# Side-chain replacements in a minibinder against a helix-turn-helix protein

The target is a helix-turn-helix protein from Actinomycetes, possibly just one domain of it. The starting 91-residue minibinder lays its strands and loops against the target's C-terminal region, between Y183 and W210, and also reaches N-terminal residues from R17 to R61.

Target sequence: MPSVRRQELAAFLRTRRARLTPADLGLPAGAGRRTPGLRREEVALLSGVGLTWYTWLEQGRPINASVQILDAVARTLRLDHAERAHLYRLAEVPSLPEPAQDVPEVQEILDNLALPACVLNARYDVLAWNAPYAVLWARTLSAPLAERNILWQSFMIPPCCTPFAQDRELELRDMVSTFRAGYGRRTGDPDWTDLIGRLSLASKEFRDMWAAQDVRAPTSRVKVYRHASAGDFGLTVTGFDLADLRMTVYTPADDESRERVAWLLDHPDAPPADHTHP

Starting binder: MSLRERVIEVFRDYVEEEEDEDTLLDRLQEAFDEDDGLFYIQVYYNDETGLLLVMPINAETGALDFVYAERDEIDPEEFADELLEAAEKIR

Nothing here is measured: structures are predicted, and each effect is judged by how a model rates the interface. Every round modifies the parent sequence, meaning the best design so far, and is compared with it. Replacements are always in the binder.

## Round 1: Y44->F + M55->E

Predicted binding is weaker. F44 keeps the ring contacts with target L51, G197, R198 and L201, but has no hydroxyl to hydrogen-bond with target D194. E55 still touches target T193 but leaves G197. Glycine exposes a patch of helix backbone, which plausibly suits methionine better than a carboxylate.

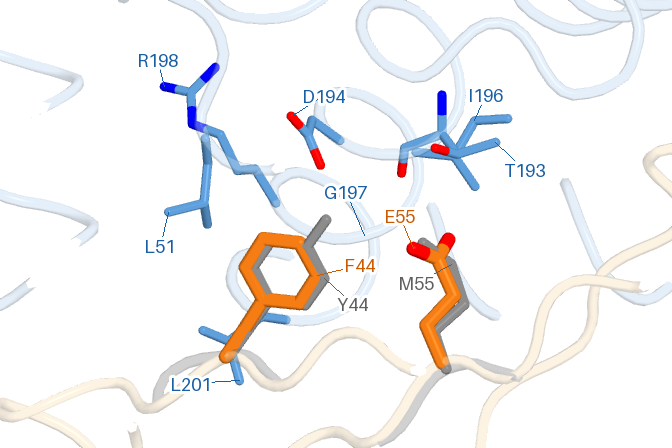
Y44->F + M55->E near target T193, D194, G197 and L201, with old side chains gray, new ones orange and target residues blue. Here and below, any dashes link polar atoms that lie close in one sampled model; the text goes by what most predictions agree on, which may be fewer bonds.

## Round 2: D47->E + F66->S + R71->D

This trio weakens predicted binding. E47 adds a salt bridge to target R33, though it sits near the like-charged target E42, and D71 turns repulsion from target R34 into a salt bridge. However, S66 gives up the phenylalanine's packing on target S200, R207 and W210, which may outweigh the new charge pairs.

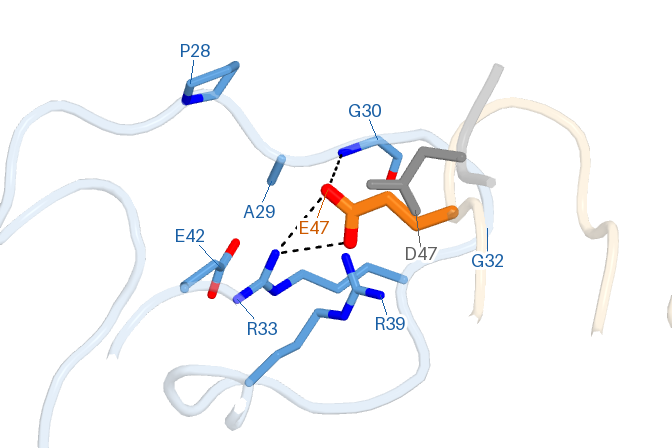
D47->E beside target G30, R33, R39 and E42.

## Round 3: D22->Q + Y68->S + R71->Q

The variant is predicted to bind more weakly. Q22 keeps a hydrogen bond to the backbone of target R40 but loses the salt bridge to target R17. S68 no longer reaches target R207, where the tyrosine ring rests. Q71 stays against target R34 but drops the hydrogen bond to target G32.

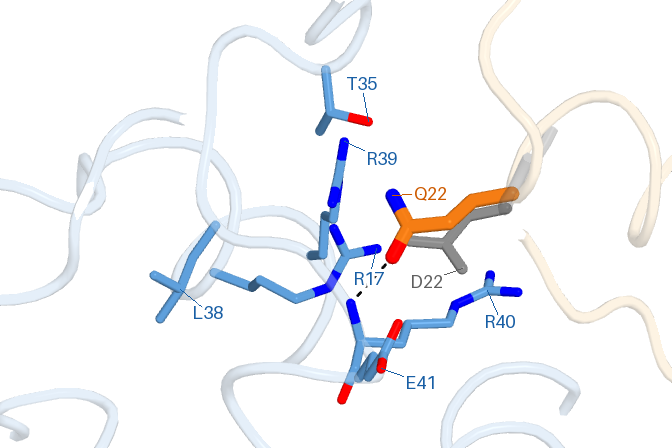
D22->Q near target R17, R39 and R40.

## Round 4: E19->R + M55->R

Predicted binding is much weaker, and no reliable complex emerges. In the parent, E19 hydrogen-bonds through its backbone to target R34, and M55 covers target T193 and G197. Arginine could be repelled at the first spot or be too large and charged for the second.

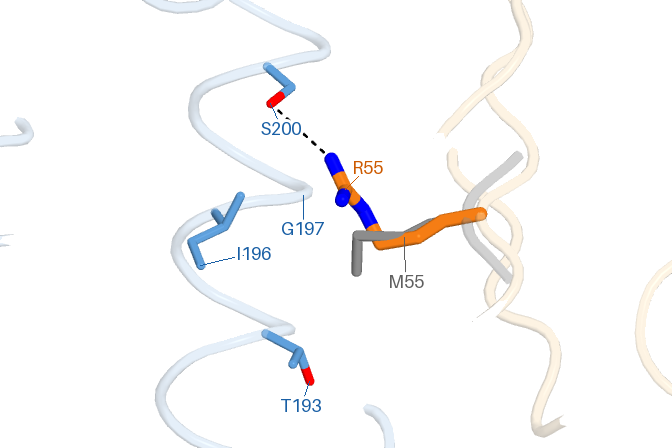
M55->R near target T193, I196 and G197.

## Round 5: Y44->N + L51->V + F66->T

These smaller side chains give weaker predicted binding. The binder's V51 still meets target L201, but N44 only grazes target G197 and L201, and T66 leaves target R207 and W210. The loss of aromatic surface is the likely cost.

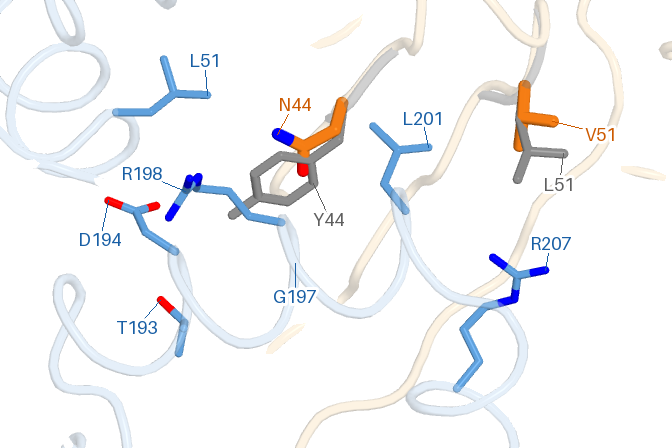
Y44->N + L51->V around target G197, R198 and L201.

## Round 6: Q42->F + R71->F

With this pair, predicted binding weakens. F42 trades a hydrogen bond to target T52 for packing on target T52, T55 and W56. F71 stays on target R34 but loses the hydrogen bond to target G32. Added hydrophobic surface apparently does not make up for the polar contacts.

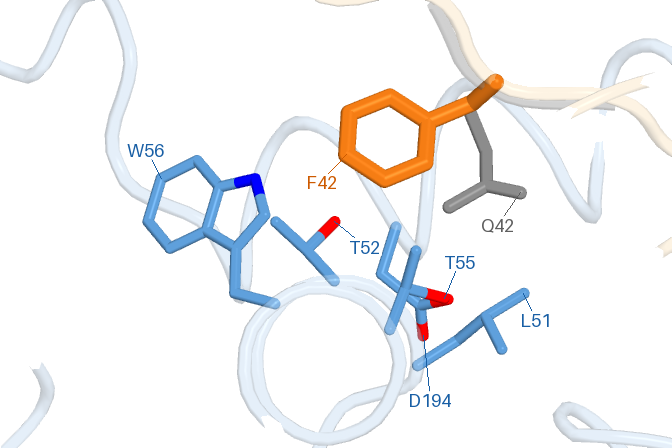
Q42->F beside target T52, T55 and W56.

## Round 7: L25->F + L52->Y + Y68->E

Here the prediction is for much weaker binding. F25 loses leucine's contact with target T55, and Y52 finds no steady partner. E68 swaps ring packing on target R207 for a salt bridge. These contacts do not readily explain so large a drop.

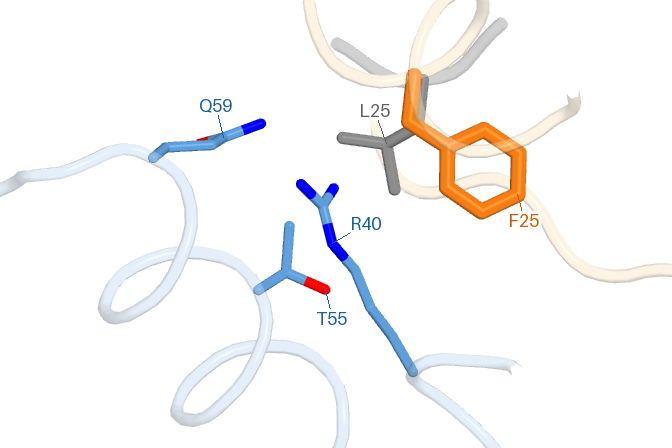
L25->F near target R40, T55 and Q59.

## Round 8: Q29->N + Y40->D + Q42->M

Predicted binding is essentially unchanged, and the parent stays. N29 hydrogen-bonds to target R61, and D40 forms a salt bridge with it while still touching target W56. M42 exchanges its hydrogen bond for packing on target L51, T52 and T55. The binder's Y44 also loses its bond to target D194, so gains and losses may cancel.

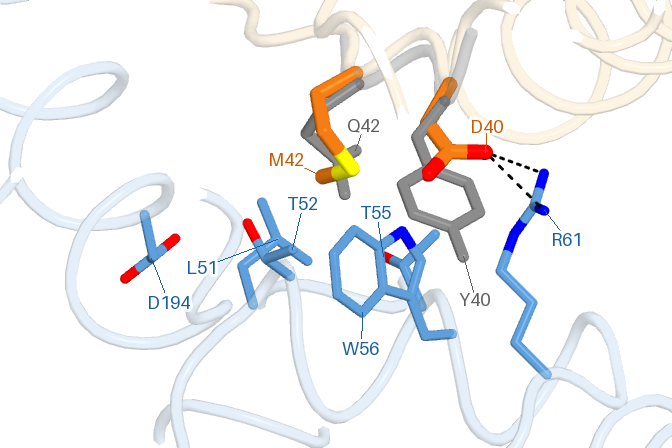
Q42->M + Y40->D near target T52, T55, W56 and R61.

## Round 9: Y45->Q + M55->F + Y68->F

Binding is predicted to be far weaker, with no dependable placement of the binder. The parent's Y45 only brushes target L201, and F68 retains a ring that could meet target R207. That makes F55 the main suspect, since a rigid ring may not fit against target T193 and G197.

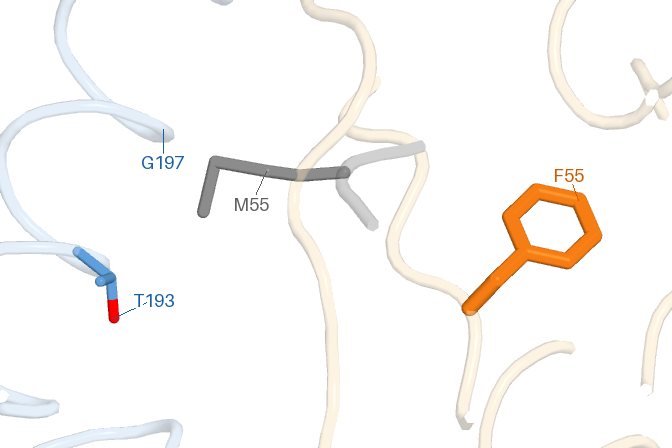
M55->F near target T193 and G197, with the variant laid onto the earlier design's pose.

## Round 10: Q42->M + Y44->L + Y68->H

The result is weaker predicted binding. M42 packs as in round 8, and H68 still rests on target R207. L44 keeps target G197 and L201 but loses R198 and the hydrogen bond to D194, suggesting that tyrosine's reach is useful here.

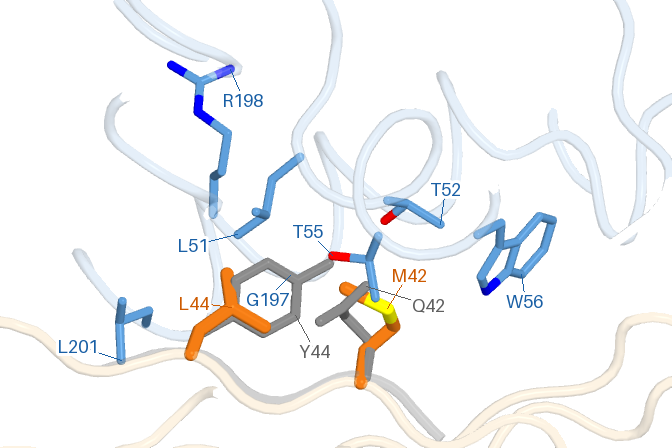
Y44->L + Q42->M near target T52, G197, R198 and L201.

## Round 11: N46->K + L53->F

Predicted binding becomes much weaker. K46 still touches target L201, and F53 adds target R207 to its contacts with S200 and L201. Elsewhere, the binder's L64 slips off target T193. The ring may crowd the interface, or lysine may be unwelcome near target arginines, but neither is established.

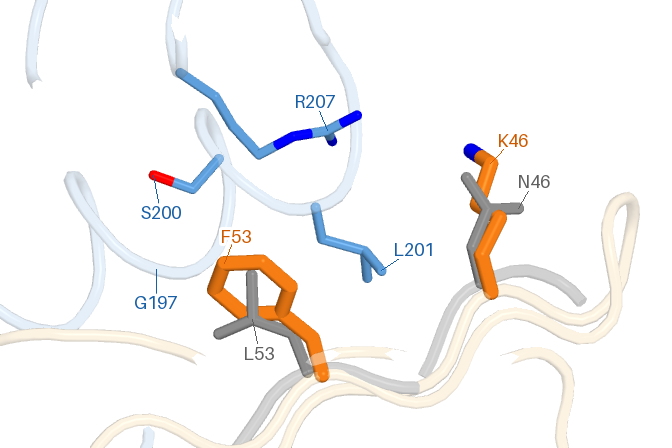
L53->F + N46->K beside target S200, L201 and R207.

## Round 12: L53->I + F66->Y

These replacements make predicted binding far weaker. I53 keeps target S200 and L201, while Y66 retains its packing and adds a hydrogen bond to target S200. However, the binder's M55 comes off target T193 and G197, and its Y44 off target R198. Small shape changes seem enough to unseat the neighbors.

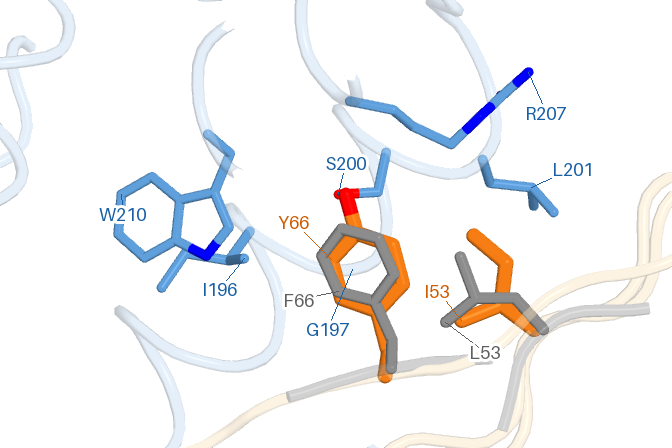
F66->Y + L53->I against target S200, L201, R207 and W210.

## Round 13: E21->A + Y44->R + L64->R

Much weaker binding is predicted, and the model cannot settle on a complex. The parent's E21 hardly touches the target, but its Y44 lies beside target R198 and its L64 nestles among target Y183, T193, I196 and W210. Arginines would probably bring repulsion at position 44 and a buried charge at 64.

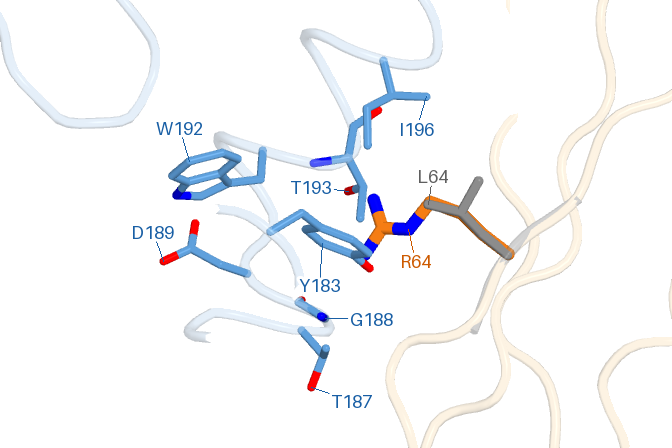
L64->R near target Y183, T193 and I196, with the variant laid onto the earlier design's pose.

## Round 14: Y40->L + E48->K + M55->I

This combination greatly weakens predicted binding. L40 keeps target W56 but loses R61, and position 48 has no steady contact before or after. I55 leaves target T193 and only skims G197, while the binder's Y44 and L51 also lose packing. A branched side chain may sit poorly where flexible methionine fits.

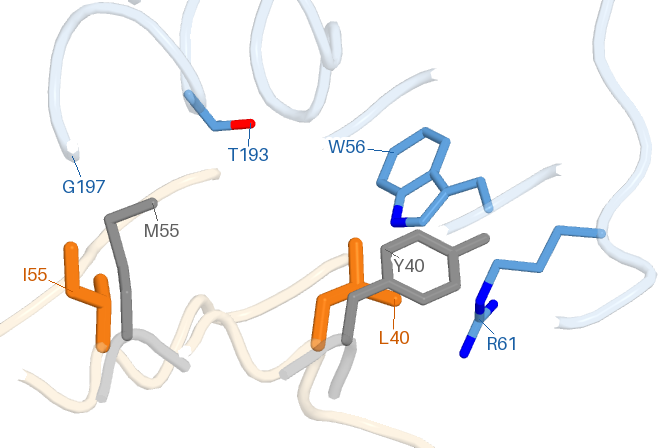
Y40->L + M55->I near target W56, R61, T193 and G197.

## Round 15: D47->S + L53->M + F66->H

Predicted binding ends up far weaker, without a trustworthy bound structure. Serine cannot keep the parent's salt bridge to target R39. The other replacements change shape and polarity next to target S200, L201 and W210, which could disturb the packing there.

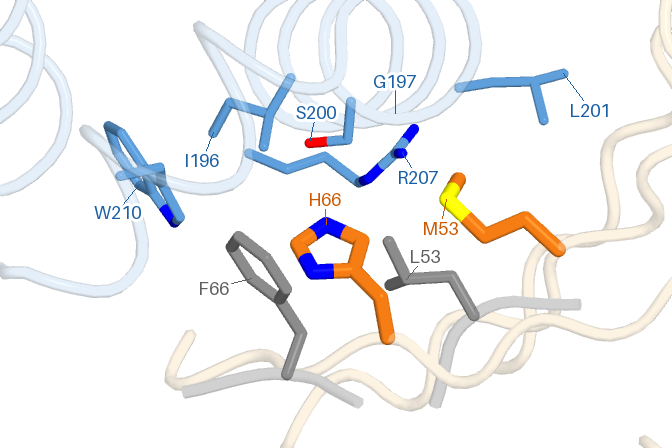
L53->M + F66->H near target S200, L201, R207 and W210.

## Round 16: E21->F + Y40->V

Predicted binding is stronger, and this variant becomes the parent sequence. F21 lies against target R39, whereas the glutamate only grazes target R34. V40 keeps target W56 but releases R61, as do the binder's Q29 and D33. The binder's Q42 gains a hydrogen bond to target T193. The binder may be settling toward the C-terminal site, though the same bond also appears in variants predicted to be weaker.

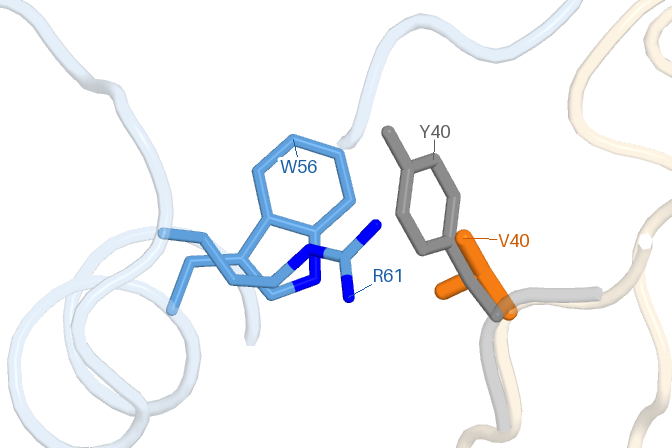
Y40->V beside target W56 and R61.

## Round 17: D22->V + L25->I + Y45->E

Stronger binding is predicted, so these replacements are carried forward too. V22 gives up the salt bridge to target R17 and the hydrogen bond to target R40. I25 loses leucine's faint contacts, and E45, like the tyrosine, only brushes target L201. No new contact explains the gain; shedding the N-terminal contacts may favor a single, well-defined placement.

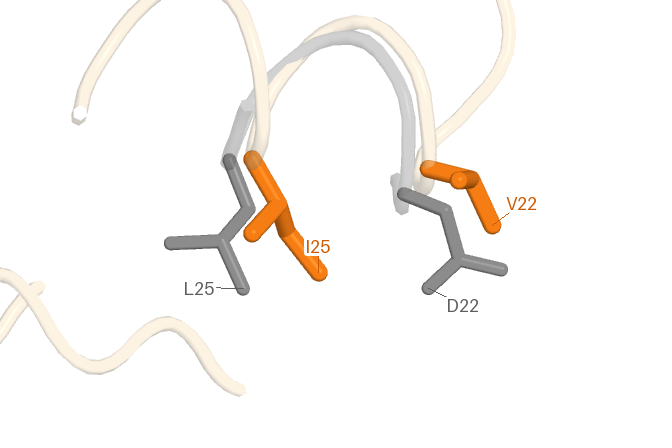
D22->V + L25->I with the old binder laid onto the new pose, where no target residue is close enough to draw.

## The resulting design

The best design overall carries E21->F + D22->V + L25->I + Y40->V + Y45->E. Its predicted binding is much stronger than the starting binder's, and its confidently modelled interface lies entirely on the target's C-terminal site.

Final binder: MSLRERVIEVFRDYVEEEEDFVTLIDRLQEAFDEDDGLFVIQVYENDETGLLLVMPINAETGALDFVYAERDEIDPEEFADELLEAAEKIR

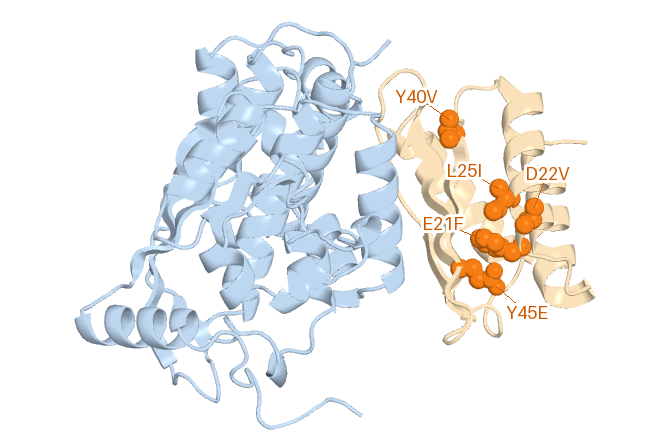
The whole final complex, with the target pale blue, the binder pale orange and side chains that differ from the start as orange spheres.

## What this target wants from a binder

The predictions favor a close-fitting, largely hydrophobic face against the target's helical surface around T193 to W210. Because replacements always come in groups, each position's preference is an inference.

On the binder, Y44 supplies a ring over target G197, R198 and L201, plus a hydroxyl for D194. Flexible M55 covers target T193 and G197, L53 fits against S200 and L201, and F66 meets S200, R207 and W210. Every variant that alters one of these positions has weaker predicted binding. The binder's L64 adds nonpolar packing on target Y183 and I196.

Around that core, the binder's Q42 and I57 meet target T193, and its N46 and L51 meet target L201. Its Y68 rests on target R207, and its G62 backbone hydrogen-bonds to target Y183.

The predictions argue against charges at binder positions 44, 55 and 64, smaller side chains at 44 and 66, and even modest reshaping at 53 and 55. Salt bridges to the target's N-terminal arginines appear dispensable, so the binder's second helix and the edge of its first strand look like the best places to vary.